# Side-chain swaps in a minibinder for a pRiA4b Orf3-like protein

The target is a plasmid pRiA4b Orf3-like domain-containing protein from Gammaproteobacteria.

Target sequence: MIQILKVKLLSGIHAREDWECTFEVPTDWDLVDLHLSIQKLVDFDNDHLFEFYIGNTELSHERQLFMCDEDSIEDTSIAEILELMKGKKKLFYMFDYGDSWRFQISKSRKKPYAVDPNVEYPVMLTETGTKPEQYPGWDDDWDDD

Starting binder: SRLARYLLEKLKKRFPNEKGFGRRVSGDYPVLIDQARAKGLSEEEIEEIFIEKMLEAVENSKTLKEALREFNLAALRKIESIKR

The predicted pose of the binder on its target:
């Protein structure tokens, strides 16, 4: 089944402008696949650790954490994570523990529908705002050398 | 740290035309160190793990970003597998 999700940039050391998009993903994909999907949609290099967590707010001390180690994050499907979001819980995604790129992921109210076998997922449906730059000034010679 | 400098030197040697070695390493490295210490690993054990996983990552990867992804995941996986 396909679910429409939204990912919205909340914060990060280099986050300067609003960004969000809606996209289609299979609900039987795992959290590694969701991470890879978001990296592709935001055009980041997938070169850092990441985590997902469920809590009341972005900064909640009480949260259910899914770290990027392979067992727990590969054993949890998008369908399962959406079930855990019931009761006003929210899903957050953090990438790069140094730069702290944080996003909120939310579910569309539209019902899931059949996978199209001729389509490569994720499929971006809408995008608003400005894609963040993962490494501002990367093309300058002043970087870490 | 001496270990971080060693790891950066391996990356720079393998990928001499890439940029951003420090910026790509610095975010996750302290977290990996902290988790290894929380598992009770000695500094020597941490060095052995990080060096082994870095050498494997640079050998098996075509780009800097691939090597870092491989290193970070392999190091974390190794640390989390340790009992005691």
């Amino acid at each position: 089944m396909i679910q429409i999700l939204k990912v919205k940039l909340l914060s990060g050391i280099h986050a300067r402008e609003d960004w969000e998009c809606t996209f289609e993903v299979p609900t039987d994909w795992d959290l590694v696949d969701l991470h890879l999907s978001i990296q592709k949609l935001v055009d980041f290099d997938n070169d850092h650790l990441f985590e997902f967590y469920i809590g009341n707010t972005e900064l909640s001390h009480e949260r259910q954490l899914f770290m990027c180690d392979e067992d727990s994050i590969e054993d949890t499907s998008i369908a399962e994570i959406l079930e855990l979001m019931k009761g006003k819980k929210k899903l957050f995604y953090m990438f790069d523990y140094g730069d702290s790129w944080r996003f909120q992921i939310s579910k569309s109210r539209k019902k899931p529908y059949a996978v199209d076998p001729n389509v490569e997922y994720p499929v971006m449906l809408t995008e608003t705002g400005t894609k963040p730059e993962q490494y501002p000034g990367w093309d300058d010679d002043w970087d870490d050398d | 740290s001496r270990l971080a400098r060693y790891l950066l030197e391996k990356l720079k040697k393998r990928f001499p035309n890439e940029k951003g070695f420090g910026r790509r390493v610095s975010g996750d490295y302290p977290v990996l160190i902290d988790q290894a210490r929380a598992k009770g690993l000695s500094e020597e054990e941490i060095e052995e793990i990080f060096i082994e996983k870095m050498l494997e990552a640079v050998e098996n990867s075509k780009t800097l970003k691939e090597a870092l992804r491989e290193f970070n995941l392999a190091a974390l996986r190794k640390i989390e597998s340790i009992k005691r």

Nothing here is measured in a lab: the structures and the effect of every swap are computed predictions.

## Mutant 1: R23S

Problem: The starting binder is the first template, the best design so far. Its Arg23, in helix 2, rests against target Tyr135 and Trp138 and hydrogen-bonds to the Pro136 backbone. What does R23S do to predicted binding?

Solution: It weakens predicted binding, so the template stays. The mutant has no reliable placement on the target, but serine is probably too short to replace arginine's contacts.

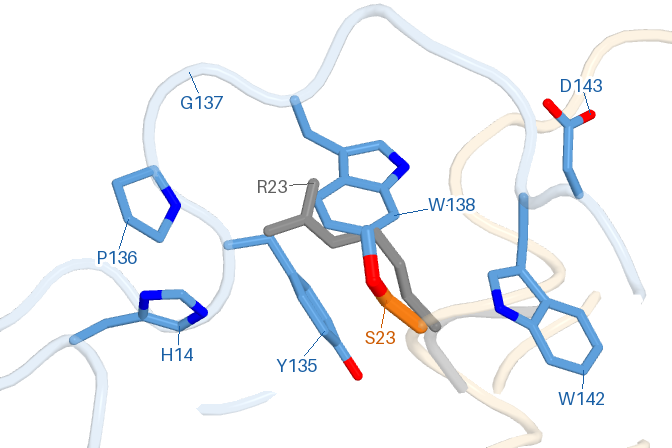
R23S beside target Tyr135, Pro136 and Trp138, with the old side chain gray, the new one orange and target residues blue. Throughout, dashed lines are the polar contacts of just the one model drawn; some don't hold up in repeat predictions, and the text doesn't count them.

## Mutant 2: R23Y and D28Y

Problem: Binder Arg23 now changes along with Asp28, also in helix 2. Asp28 lies against target His48 and Leu49, near Asp96, and hydrogen-bonds to His48 and the backbones of Leu49 and Tyr97. Would ordering R23Y with D28Y give us a better binder?

Solution: No, a far worse one is predicted, and we keep neither swap. No dependable complex emerges. Tyrosine may be too bulky for Asp28's hydrogen-bond network, though either swap could be responsible.

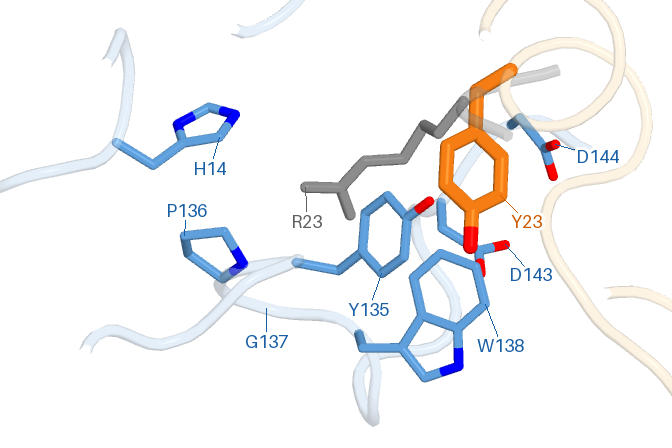
R23Y, with the mutant laid onto the template's pose, near target Tyr135, Pro136 and Trp138.

## Mutant 3: K19R

Problem: Lys19, in a binder loop, leans on target Trp138. If we make K19R, do we lose affinity?

Solution: No, predicted affinity is about the same, and the template keeps lysine. Arginine also meets Trp138, as suits a similar long, positive side chain. Elsewhere, binder Lys12 and Phe21 lose their links to target Asp145 and Asp144, suggesting that those contribute little.

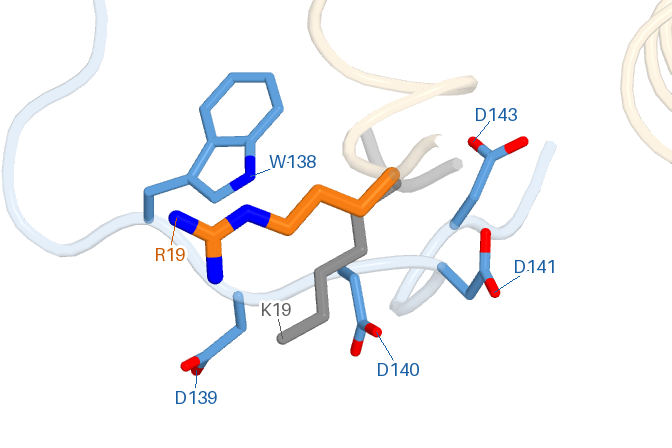
K19R beside target Trp138 and Asp139.

## Mutant 4: R24K and N72D

Problem: Binder Arg24, in helix 2, forms salt bridges with target Asp45 and Asp47 and touches Tyr135 and Trp138. Binder Asn72, in helix 4, hydrogen-bonds to the target's Asp47 backbone and touches Leu49. Which way does affinity move with R24K and N72D?

Solution: Sharply downward in the prediction, so both are dropped. The binding geometry is uncertain. Lysine lacks arginine's broad, flat tip, and aspartate brings negative charge to an acidic loop, so either could hurt.

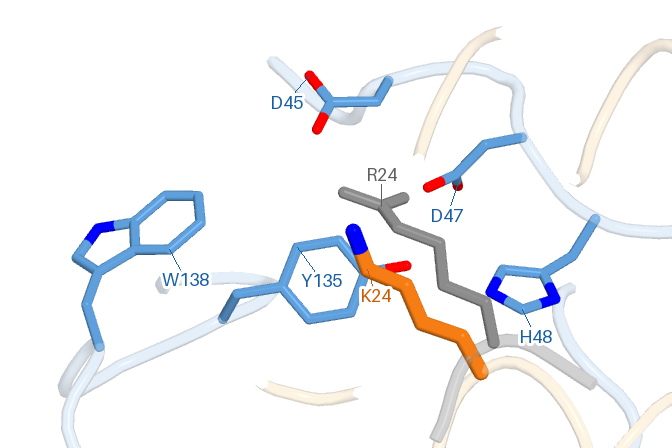
R24K among target Asp45, Asp47, Tyr135 and Trp138.

## Mutant 5: L8V

Problem: Binder Leu8, in helix 1, makes no consistent contact with the target. What does L8V do to binding?

Solution: It strengthens predicted binding, and L8V enters the template. Val8 also stays out of the interface. Elsewhere, binder Leu68 gains contact with target Asp47, while binder Phe21 loses its backbone hydrogen bond to target Asp144. The smaller side chain may let the helices settle differently, but the contacts offer no clear explanation.

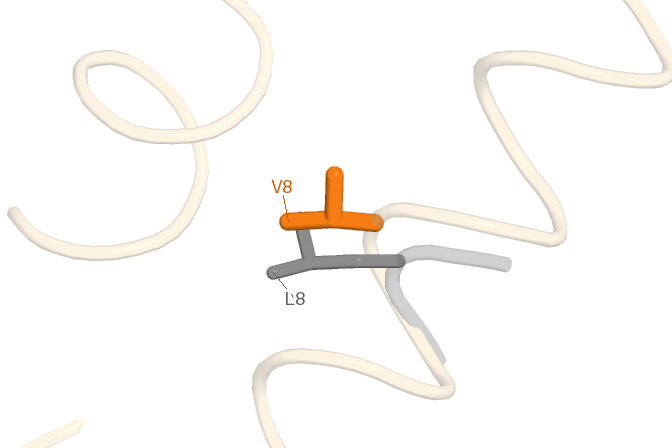
L8V, with no target residue close enough to draw.

## Mutant 6: G27N

Problem: Binder Gly27, in helix 2, shares a backbone-to-backbone hydrogen bond with target Gly98. Would ordering G27N give us a better binder than the template?

Solution: No, it is predicted to be much worse, and glycine stays. The mutant cannot be placed with confidence. The two backbones probably approach too closely to accommodate asparagine comfortably.

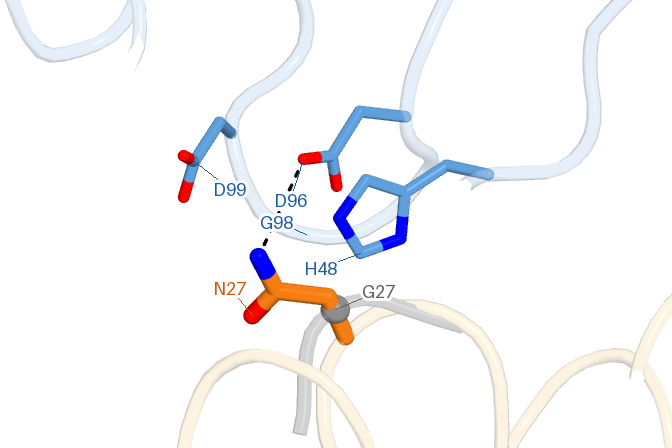
G27N near target His48, Asp96 and Gly98.

## Mutant 7: A4K and A74G

Problem: Neither binder Ala4, in helix 1, nor Ala74, in helix 4, has a lasting target contact. If we make A4K and A74G, do we lose affinity?

Solution: No, we gain predicted affinity, and both swaps join the template. Neither new residue steadily touches the target, so contacts do not explain the gain. Added positive charge might suit this acidic target, or glycine might adjust helix packing, but the effects cannot be separated.

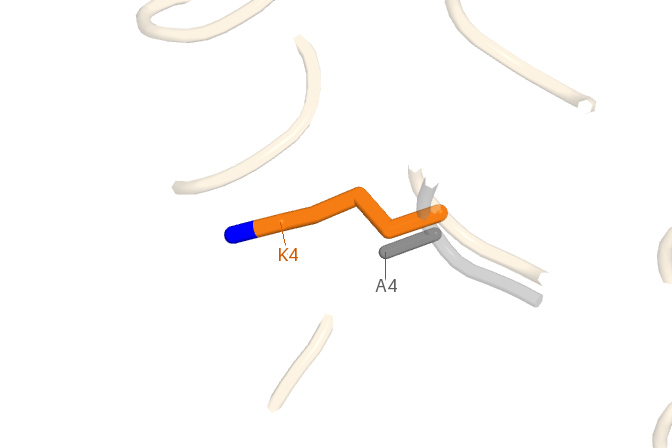
A4K, with no target residue within drawing range.

## Mutant 8: E80N

Problem: Binder Glu80, in helix 4, lies against target Asp69, which is also negatively charged. Which direction does affinity move with E80N?

Solution: Upward, by prediction, and E80N is carried forward. Asn80 hydrogen-bonds to Asp69. The neutral amide likely helps by replacing charge repulsion with a favorable polar contact.

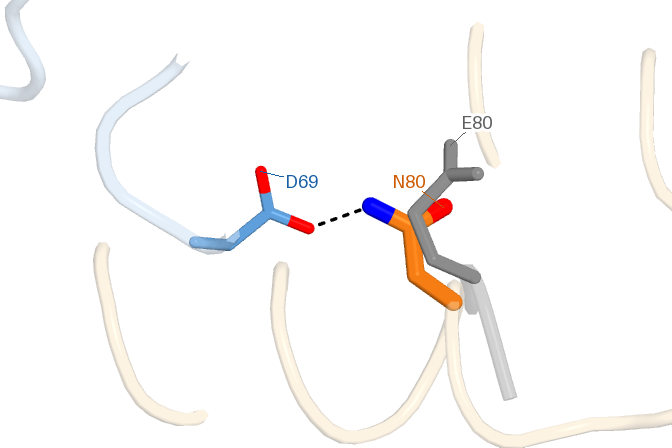
E80N beside target Asp69.

## Mutant 9: L68F

Problem: Binder Leu68, in helix 4, rests against target Asp47. What does L68F do to binding?

Solution: It greatly weakens predicted binding, so leucine stays. Phe68 touches target Asp47 and His48, but binder Leu73 loses contact with target Cys68 and Asp69. The ring may push helix 4 out of position, gaining a local contact at the expense of others farther along.

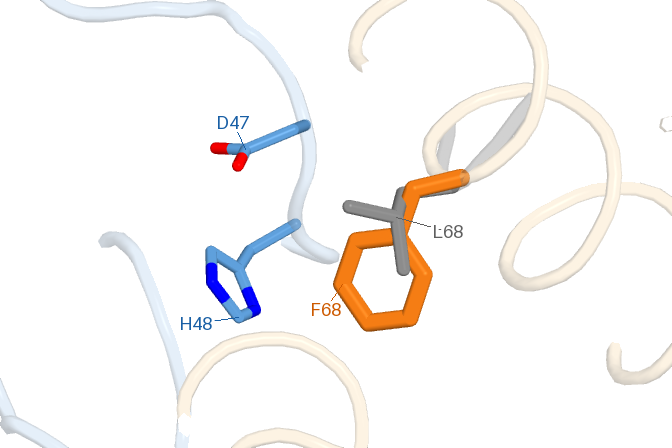
L68F beside target Asp47 and His48.

## Mutant 10: G27V

Problem: Binder Gly27 still holds its backbone hydrogen bond to target Gly98. Would ordering G27V improve on the template?

Solution: No, we expect a far worse binder and set it aside. No trustworthy bound arrangement appears. Valine branches right beside the backbone, so it plausibly crowds the same narrow space as asparagine.

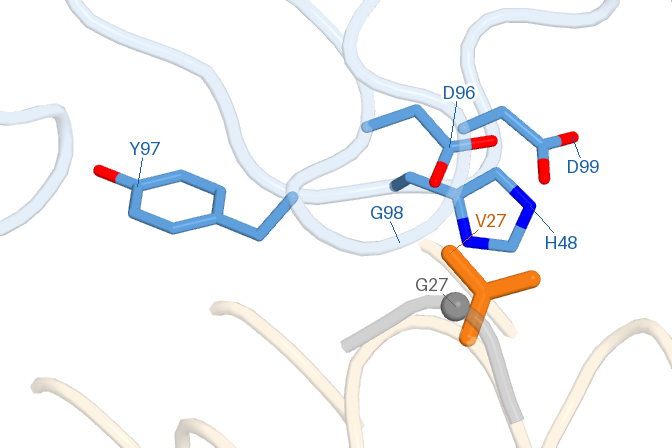
G27V near target Asp96, Tyr97 and Gly98.

## Mutant 11: Q35R

Problem: Binder Gln35, in helix 2, only grazes target Met67. If we make Q35R, does affinity fall?

Solution: No, computed affinity holds about steady, and the template is unchanged. Arg35 likewise just brushes Met67. This position seems too peripheral for the extra length or charge to matter.

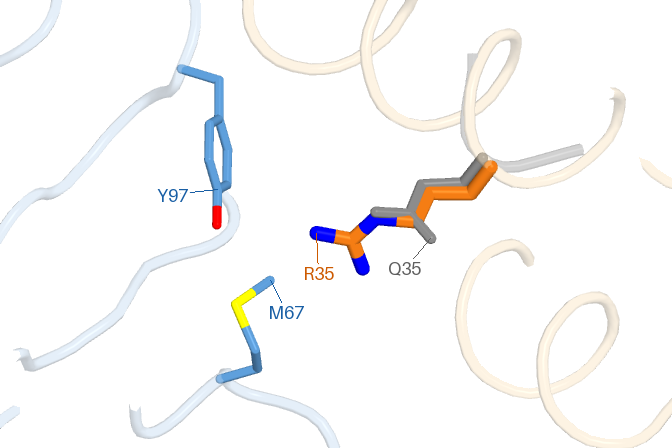
Q35R near target Met67 and Tyr97.

## Mutant 12: L73Y

Problem: Binder Leu73, in helix 4, sits against target Cys68 and Asp69. Which way does affinity go with L73Y?

Solution: Predicted affinity goes down, and we keep leucine. Tyr73 meets target Leu49 and Phe50 instead, while binder Lys12 gains a salt bridge to target Asp143. The larger ring apparently cannot sit where leucine does, and the new contacts do not seem to compensate.

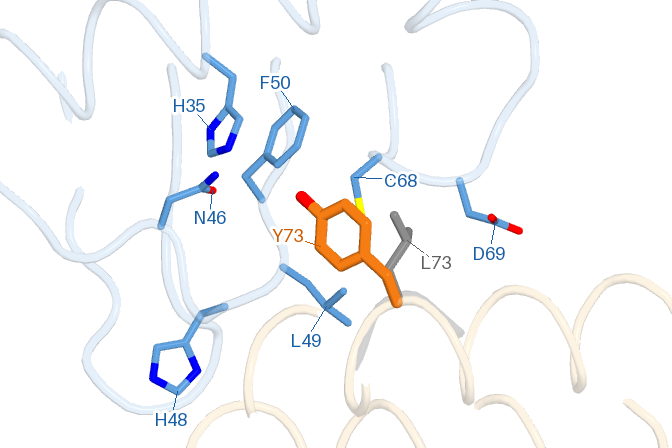
L73Y among target Leu49, Phe50, Cys68 and Asp69.

## Mutant 13: L68H

Problem: We return to binder Leu68 and its contact with target Asp47. What does L68H do to binding?

Solution: It weakens modelled binding considerably and is not kept. His68 hydrogen-bonds to the side chain and backbone of target Asp47 and touches His48, and binder Arg69 also reaches Asp47. Yet binder Leu73 again parts from target Cys68 and Asp69. Polar and nonpolar rings bring the same loss, which points to shape as the likely cause.

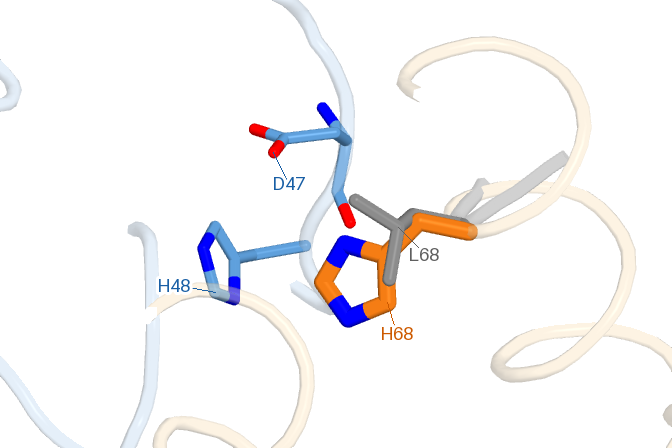
L68H beside target Asp47 and His48.

## Mutant 14: V31F

Problem: Binder Val31, in helix 2, touches target Tyr97. Would ordering V31F give us a better binder than we have now?

Solution: Yes, a better one is predicted, and it becomes the template. Phe31 keeps the Tyr97 contact and also reaches target Leu49. The larger hydrophobic side chain probably covers nonpolar surface that valine leaves exposed.

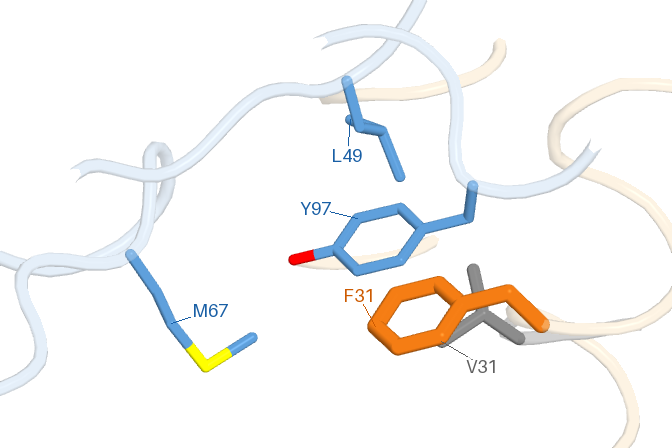
V31F among target Leu49, Met67 and Tyr97.

## Mutant 15: K4L and D28S

Problem: Binder Lys4 has no regular target contact, while binder Asp28 hydrogen-bonds to target His48 and the Leu49 and Tyr97 backbones, close to the like-charged Asp96. If we make K4L and D28S, do we lose affinity?

Solution: Yes, predicted affinity falls steeply, and both swaps are discarded. Leu4 stays off the interface, Ser28 retains only the His48 hydrogen bond, and binder Leu32 loses contact with target Leu49. Losing the Asp28 network is a plausible cause, although K4L may contribute.

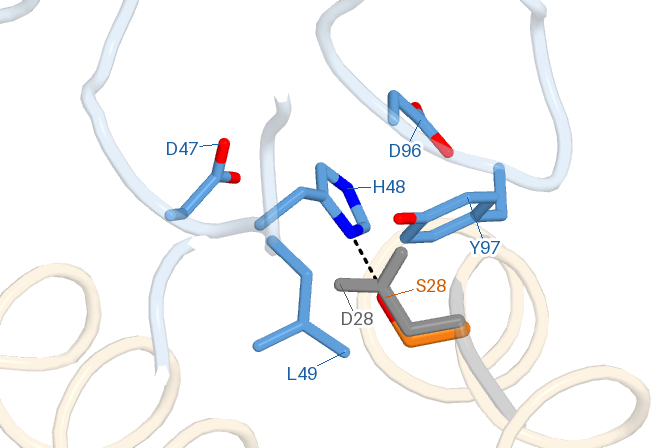
D28S among target His48, Leu49, Asp96 and Tyr97.

## Mutant 16: G27H

Problem: Binder Gly27 meets the target through its backbone hydrogen bond with Gly98. Which direction does affinity move with G27H?

Solution: Downward in the prediction, so the template keeps glycine. His27 preserves the backbone bond, hydrogen-bonds to target Asp96 and presses against His48, Asp96, Gly98 and Tyr135. Binder Phe31 also reaches target Met67. Histidine loses less than asparagine or valine did on their earlier templates, perhaps because these contacts partly offset the crowding.

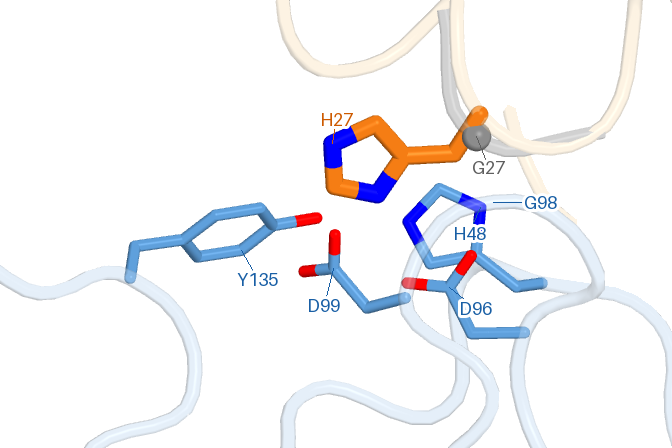
G27H among target His48, Asp96, Gly98 and Tyr135.

## The design with A4K, L8V, V31F, A74G and E80N

Mutant 14 is the best of the series. It has a confidently modelled interface and is predicted to bind far better than the start.

Final sequence: SRLKRYLVEKLKKRFPNEKGFGRRVSGDYPFLIDQARAKGLSEEEIEEIFIEKMLEAVENSKTLKEALREFNLGALRKINSIKR

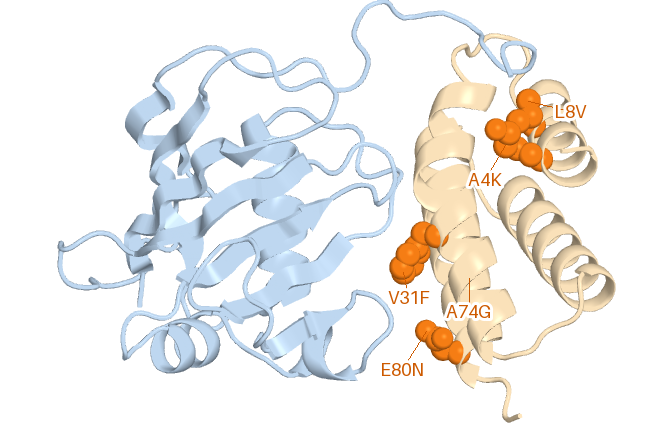
The whole final complex, with the target pale blue, the binder pale orange and side chains that differ from the start as orange spheres.

## What this target wants from a binder

The predictions favor a binder that sets helices 2 and 4 against the target's acidic loops. On helix 2, they favor arginine at 23 to reach target Tyr135 and Pro136, glycine at 27 for a close approach to target Gly98, and phenylalanine at 31 to span target Leu49 and Tyr97. Binder Arg24, which pairs with target Asp45 and Asp47, and binder Asp28, with its hydrogen-bond network, also appear central, though each is changed only in double mutants.

On helix 4, the predictions favor leucine at 68 and 73 and a neutral amide at 80, facing target Asp69. Binder Asn72 supplies a hydrogen bond to the target backbone, but it too is never tested alone. Away from the interface, Val8 and the pairing of Lys4 with Gly74 are favored for unclear reasons.

The predictions argue against serine at binder position 23, added bulk at 27, rings at 68 or 73 and negative charge at 80. Extra contacts alone are a poor guide: histidine at 27 or 68 adds hydrogen bonds and still lowers predicted affinity.